# Notebook: a two-helix minibinder on a sigma-70-like protein

The target is a sigma-70-like protein from Actinomycetospora, possibly one domain of it. Sigma-70 proteins guide bacterial RNA polymerase to promoters. The binder is a 79-residue minibinder.

Target sequence: MSDAEAVHEGGGDGEVDAALAALVTELGSCIESLRAARDRAEELQEQRAGGADWLTAVRAEEPPLIVERISQALGSLNTVGGRWRRREATALHASGMSINEIARLFGVTRQRASVLVREQADAGEGG

Starting binder sequence: SERDRRREQMNNAIDILRALIRYLPYRRRRRRRRRRAAAAAGGGSAGAADADADEDEEEIREEQELLRILKLYVALNYS

Structure prediction before any mutation:
Amino acid sequence: MSDAEAVHEGGGDGEVDAALAALVTELGSCIESLRAARDRAEELQEQRAGGADWLTAVRAEEPPLIVERISQALGSLNTVGGRWRRREATALHASGMSINEIARLFGVTRQRASVLVREQADAGEGG
Amino acid sequence: SERDRRREQMNNAIDILRALIRYLPYRRRRRRRRRRAAAAAGGGSAGAADADADEDEEEIREEQELLRILKLYVALNYS
């Protein structure tokens, strides 16, 4: 009975859960940006159908343009999502999952999975 | 080179979404195993099925949202 609690690898699950929550929040922000871009594209299409000068309508749009906001959201998503993927891969490997199993789970190459685990281990020691 | 950078950003975002979508069912199974193991160690297993159903419904909703996001990314990439 007491041997069932011998594994005490605390700390990792909390950081992984926080990284996943941050990724879900950032995905929500990306959805809002994509919907705004879609709504703007439909507006321009209606203006063009009504005879408005498409180029003049685009030039009247004030910065930051919708496409610039999408680029900013994608950058942030890649940062937050990359952090989650590295931390999750590292935690899975520390729990005994092989590199091949991690690659299969995430749908990435074995080489990519190995890099994910190695990069986080190096960063953790510097921190 | 801005066009190349934007394409790489979109491809990376798609890869992250795919990884997350594949990971969520595994996470759900792992949580179930931990709950059942804890219940077995405590000498009982009552109530675990109801907690599983509630968490599964929430996770299914999250998975549907992620799938919707992936479809939007693909549509924007090809429009």

Structures and binding effects here are all computed; they are plausible, but none has been measured.

## The site

The target offers a groove between helices. One stretch is greasy, lined by the target's L20, L23, L27, I31, L34, L74 and L77. Further along, W84, L92, M97, L105 and F106 form a second, partly aromatic patch. Charges surround both: D13, D17 and E88 are acidic, while R35, R85, R104 and R112 are basic.

Binder helix 1 does most of the work. Its I16, L17 and L20 face the greasy stretch, and A19, Y23 and Y26 face the aromatic patch. R22 hydrogen-bonds to the backbone of the target's R104 and L105, and R27 forms a salt bridge with D17. Helix 2 adds L66, I69 and Y73. This design is the first parent.

## L17D and Y23M

Both substitutions are in helix 1. L17 packs against the target's L27. Y23 lies against W84, E88 and F106 and hydrogen-bonds to E88.

Following L17D and Y23M, the complex with the target is predicted to be far less stable. The parent stays. The mutant has no reliable modelled pose, so its new contacts can't be read. Placing a charge where leucine met leucine is a likely cause, but Y23M is not tested alone.

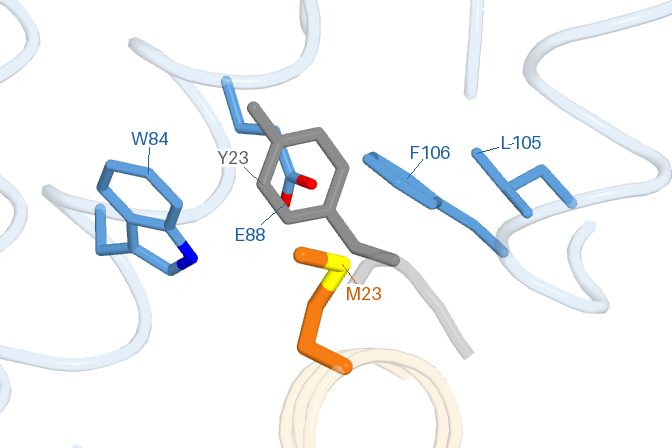
Close-up of Y23M, with the old side chain in gray, the new one in orange and the target's W84, E88, L105 and F106 in blue. Dashes in these pictures mark polar contacts in a single prediction; only those that persist from model to model count as bonds in the text.

## R30P and E65R

R30, late in helix 1, lies at the edge of the interface, just reaching the target's E88 and L92. E65, in helix 2, only grazes I31.

Once R30P and E65R are in the sequence, affinity is expected to be much lower, and the parent is kept. Again no trustworthy pose emerges. Proline fits poorly inside a helix, so R30P may disturb the helix itself; the share due to E65R is unknown.

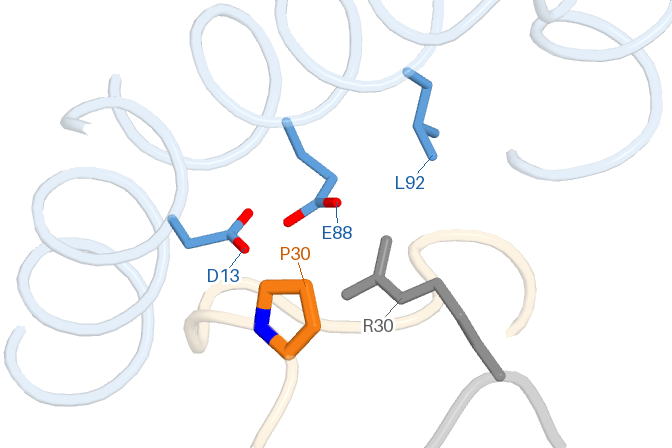
Close-up of R30P, with the mutant laid onto the parent's pose and the target's D13, E88 and L92 drawn.

## Q9H and R27L

Q9 packs on the target's L74, and its backbone hydrogen-bonds to N78. R27, further along helix 1, pairs with D17 and lies along L20 of the target.

Following Q9H and R27L, the target is predicted to be bound far worse than by the parent, which stays in place. The mutant's pose is too uncertain to give contacts. Leucine cannot form R27's salt bridge, which may explain part of the loss.

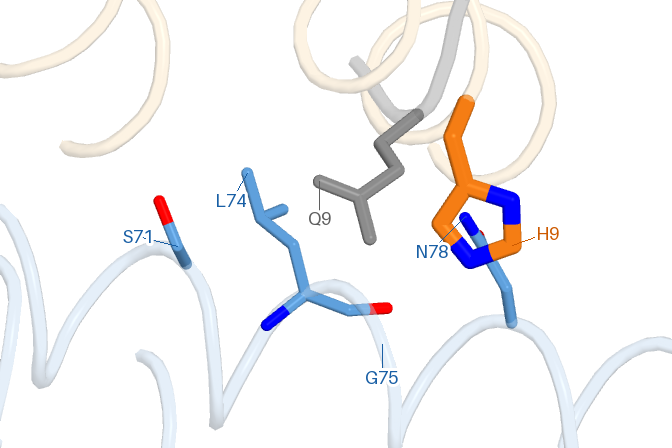
Close-up of Q9H, with the mutant laid onto the parent's pose and the target's S71, L74, G75 and N78 drawn.

## M10L and L20F

M10 packs on the target's L74. The binder's L20, mid-helix 1, sits between L23 and W84.

Following M10L and L20F, the complex with the target is predicted to be about equally stable, so the parent stays. L10 keeps the contact with L74. F20 reaches more of the target, touching L20, L23, L27 and W84, but the binder's I16 loses L23 and its L66 loses L27. Gains and losses may roughly cancel.

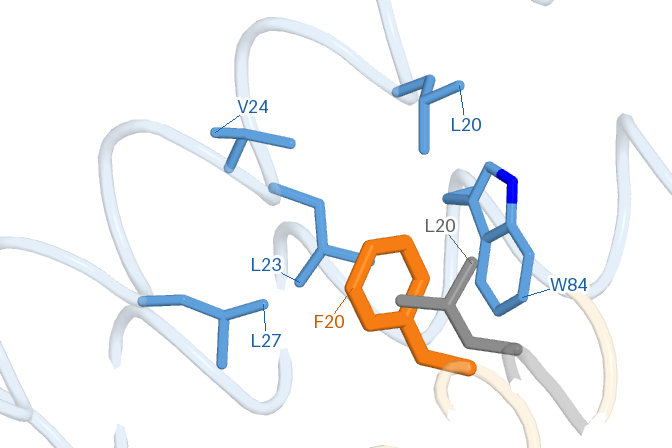
Close-up of L20F, with the target's L20, L23, V24, L27 and W84 drawn.

## Y26F, R30D and L76F

Y26 packs on the target's L92, M97 and L105. R30 just reaches E88 and L92, and L76, near the end of helix 2, grazes L34.

Once Y26F, R30D and L76F are in the sequence, affinity is predicted to be about unchanged. The parent is kept. F26 holds all three of tyrosine's contacts, while D30 and F76 hold none steadily. The ring, rather than the hydroxyl, seems to be what matters at position 26.

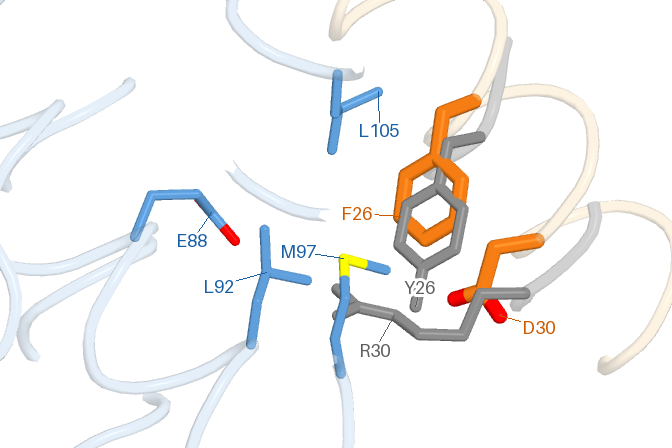
Close-up of Y26F and R30D, with the target's E88, L92, M97 and L105 drawn.

## R6A, Y26R and R34K

R6, early in helix 1, has no lasting contact. Y26 fills the patch formed by the target's L92, M97 and L105. R34 just reaches D13.

Following R6A, Y26R and R34K, the target is predicted to be bound far worse than by the parent, which remains. There is no dependable pose to inspect. A charged arginine probably suits that greasy patch poorly, though the three substitutions are not separated.

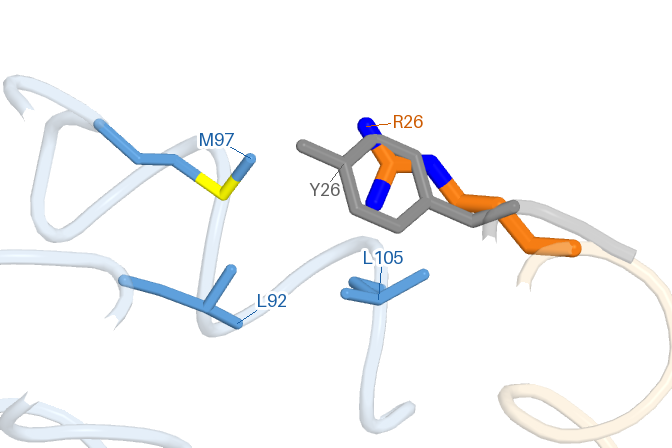
Close-up of Y26R, with the target's L92, M97 and L105 drawn.

## N12L and Y73N

N12, in helix 1, brushes the target's N78. Y73, in helix 2, packs on L34, L74 and L77.

Following N12L and Y73N, the complex with the target is predicted to be about equally stable, and the parent stays. L12 now packs on N78. N73 gives up all three greasy contacts and only brushes R38, and I16 loses L23. The contacts don't explain why so much lost packing costs so little.

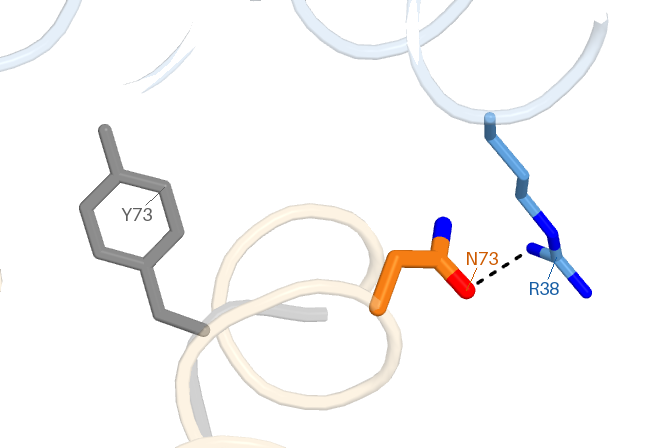
Close-up of Y73N, with the old binder laid onto the new pose and the target's R38 drawn.

## N12E and A19I

N12 again starts with only a light touch on N78. A19, on the same helix, packs its small side chain on the target's W84 and F106.

Once N12E and A19I are in the sequence, affinity is predicted to be higher. This mutant becomes the parent. E12 packs on N78 and forms a salt bridge with R85; I19 reaches W84, R85, F106 and V108. The binder's D15 also pairs with R85 and R112. Added charge pairing and a larger greasy side chain both plausibly help, but their shares are unknown.

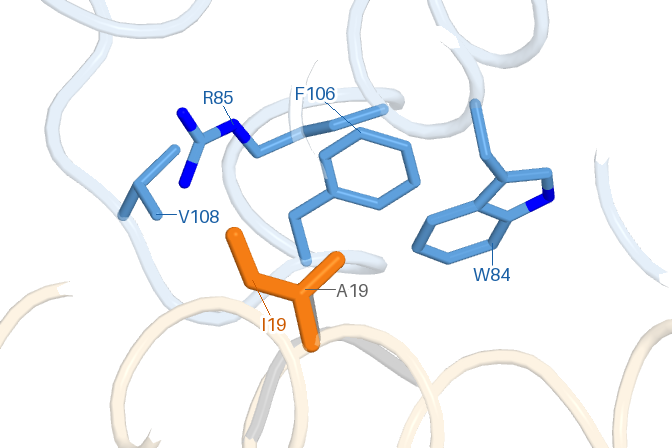
Close-up of A19I, with the target's W84, R85, F106 and V108 drawn.

## L17F and R27V

L17 packs on the target's L27, and R27 lies along L20 of the target.

Following L17F and R27V, the target is predicted to be bound far worse than by the parent, which is retained. No new contacts can be trusted. Phenylalanine may be too bulky for leucine's place, and valine lacks arginine's charge; the pair can't be told apart.

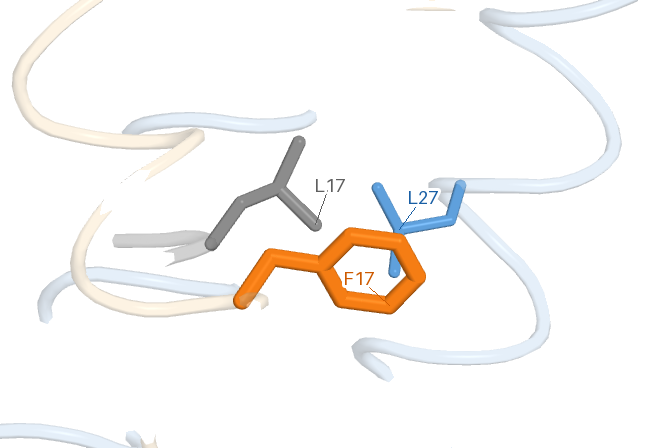
Close-up of L17F, with the mutant laid onto the parent's pose and the target's L27 drawn.

## R6I, E59T and E62L

R6 now packs on the target's V67. E59 and E62, at the start of helix 2's contact face, have no steady partner.

Following R6I, E59T and E62L, the complex with the target is predicted to be more stable, and this mutant is the new parent. I6 only skims V67, S71 and L74, but T59 packs on V24 and L62 on L27 and I31. L66 gains C30 and I31, while L17 loses L27. Swapping idle acids for less polar side chains beside a greasy surface is a reasonable explanation.

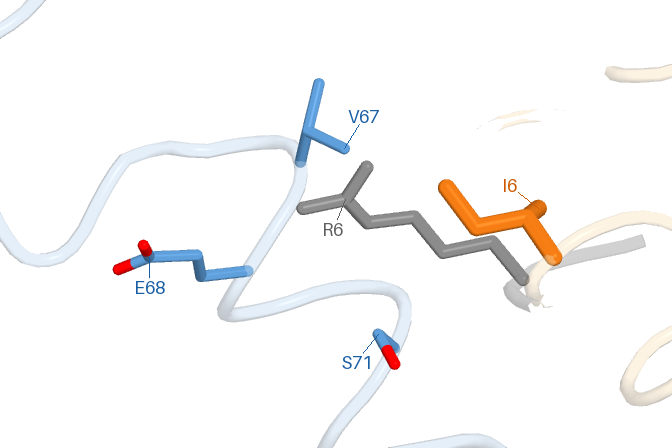
Close-up of R6I, with the target's V67, E68 and S71 drawn.

## M10Y and E63L

M10 lightly touches the target's L74, and E63, in helix 2, lightly touches L27.

Once M10Y and E63L are in the sequence, affinity is expected to be about unchanged, so the parent stays. Y10 packs on L74 and L63 on L27, and L20 regains L23, but Q9 loses S71. The extra packing brings no clear predicted benefit.

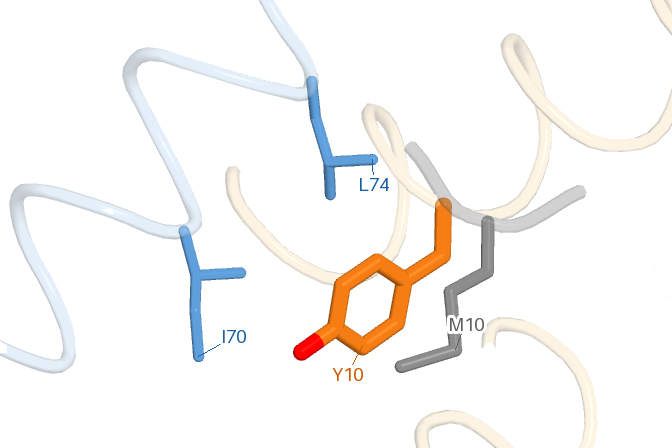
Close-up of M10Y, with the target's I70 and L74 drawn.

## E12R and I16V

E12 packs on the target's N78 and pairs with R85. I16, one turn on, packs on L23, N78 and G81.

Following E12R and I16V, the target is predicted to be bound worse than by the parent, which is kept. R12 only brushes N78. V16 holds L23 and G81 and touches R85, but D15 loses its salt bridges with R85 and R112. Arginine facing R85 sets like charges together, a likely part of the cost.

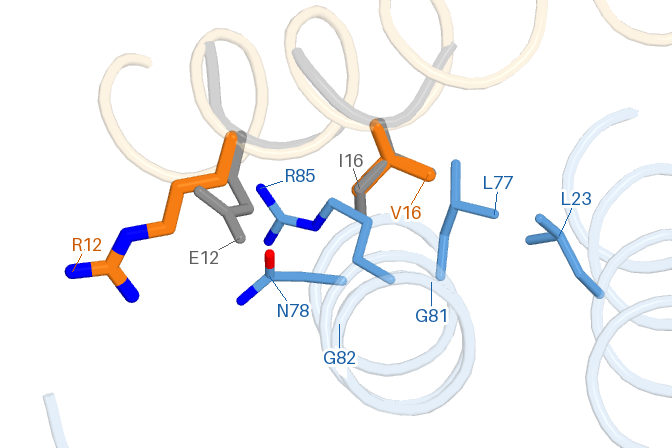
Close-up of I16V and E12R, with the target's L23, L77, N78, G81, G82 and R85 drawn.

## Y23V and E63A

Y23 packs on the target's W84 and E88 and hydrogen-bonds to E88. E63 barely reaches L27.

Following Y23V and E63A, the complex with the target is predicted to be more stable, and the mutant becomes the parent. V23 gives up the hydrogen bond but packs on W84, E88, L105 and F106. A63 still barely reaches L27. R27 now pairs with D17, while L62 loses L27. A compact greasy side chain appears to suit this patch, although E63A may contribute.

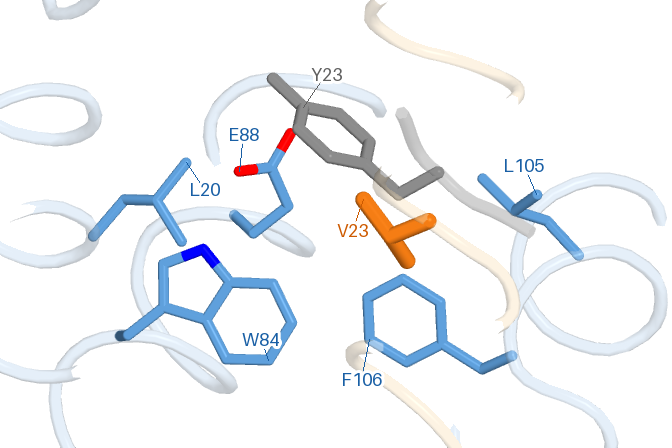
Close-up of Y23V, with the target's L20, W84, E88, L105 and F106 drawn.

## A37S and G42T

A37, near the end of helix 1, and G42, in the loop, both lie away from the target.

Once A37S and G42T are in the sequence, affinity is predicted to be about unchanged, and the parent stays. Neither new residue gains a steady contact, which fits the flat result, though L66 loses L34.

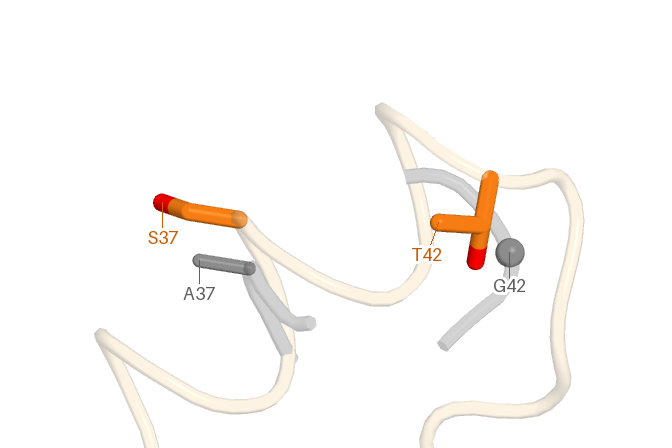
Close-up of A37S and G42T, where no target residue is close enough to be drawn.

## I16E and R22D

I16 packs on the target's L23, N78 and G81. R22 hydrogen-bonds to the backbone of R104 and L105 and packs on G107.

Following I16E and R22D, the target is predicted to be bound worse than by the parent, which remains. E16 pairs with R85 but loses L23, and D15 loses its own bridge to R85. D22 merely brushes L105. The new charge pair probably doesn't repay the lost contacts.

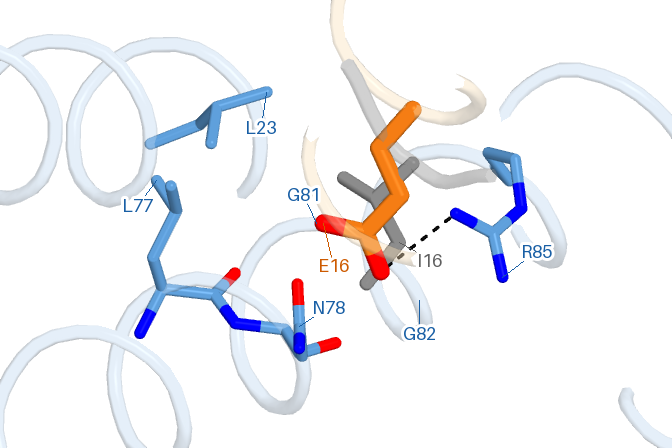
Close-up of I16E, with the target's L23, L77, N78, G81, G82 and R85 drawn.

## D4E and A13G

D4, near the start of helix 1, has no steady contact. A13's backbone hydrogen-bonds to the target's N78.

Following D4E and A13G, the complex with the target is predicted to be about equally stable, so the parent stays. E4 also finds no partner, and G13 keeps the hydrogen bond, as expected when the backbone makes it.

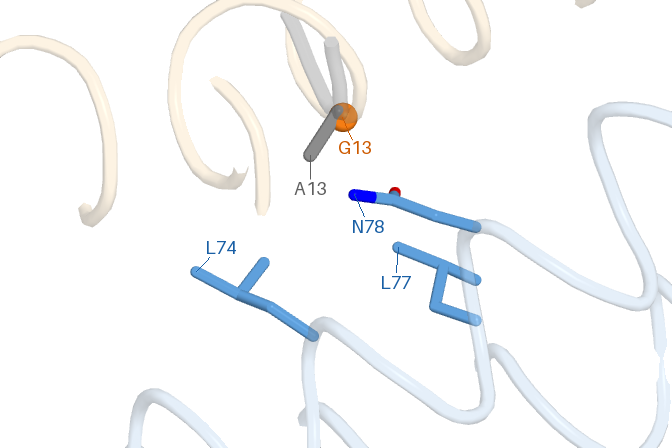
Close-up of A13G, with the target's L74, L77 and N78 drawn.

## The final design

The best design is the Y23V and E63A mutant, which also carries N12E, A19I, R6I, E59T and E62L. It is predicted to bind far better than the starting binder.

Final binder sequence: SERDRIREQMNEAIDILRILIRVLPYRRRRRRRRRRAAAAAGGGSAGAADADADEDEETIRLAQELLRILKLYVALNYS

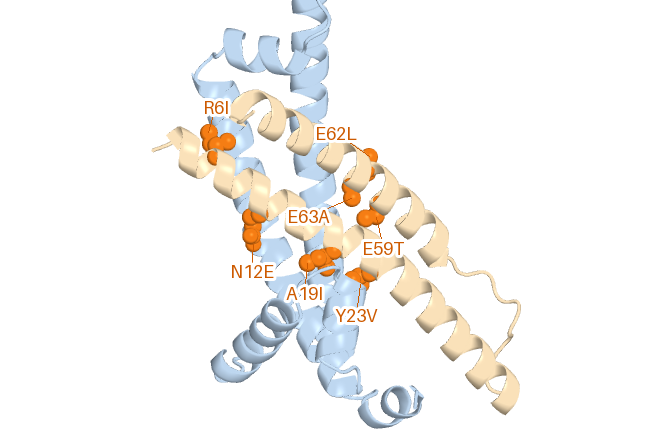
The whole final complex, with the target in pale blue, the binder in pale orange and the side chains that differ from the start as orange spheres.

## What this target wants from a binder

The predictions favor a greasy spine along helix 1. Position 17 looks best as leucine: both mutants that change it, to aspartate or phenylalanine, fall far behind, though each carries a second substitution. Position 16 favors isoleucine, with the same caution. Position 26 wants an aromatic ring, since phenylalanine holds its contacts while arginine appears in a much weaker mutant. Isoleucine at 19 and valine at 23 suit the patch around W84 and F106.

Charge should be matched to its partner. Acids at 12 and 15 face R85, so arginine at 12 is best avoided. Arginine at 27 answers D17 and E88, and both mutants lacking it do far worse. Arginine at 22 is worth keeping for the backbone of R104 and L105.

On helix 2, threonine at 59 and leucine at 62 come with a predicted gain, while position 73 tolerates change. Proline at 30 is best avoided. Most of these substitutions were tested in company, so each lesson is a lead rather than a proven rule.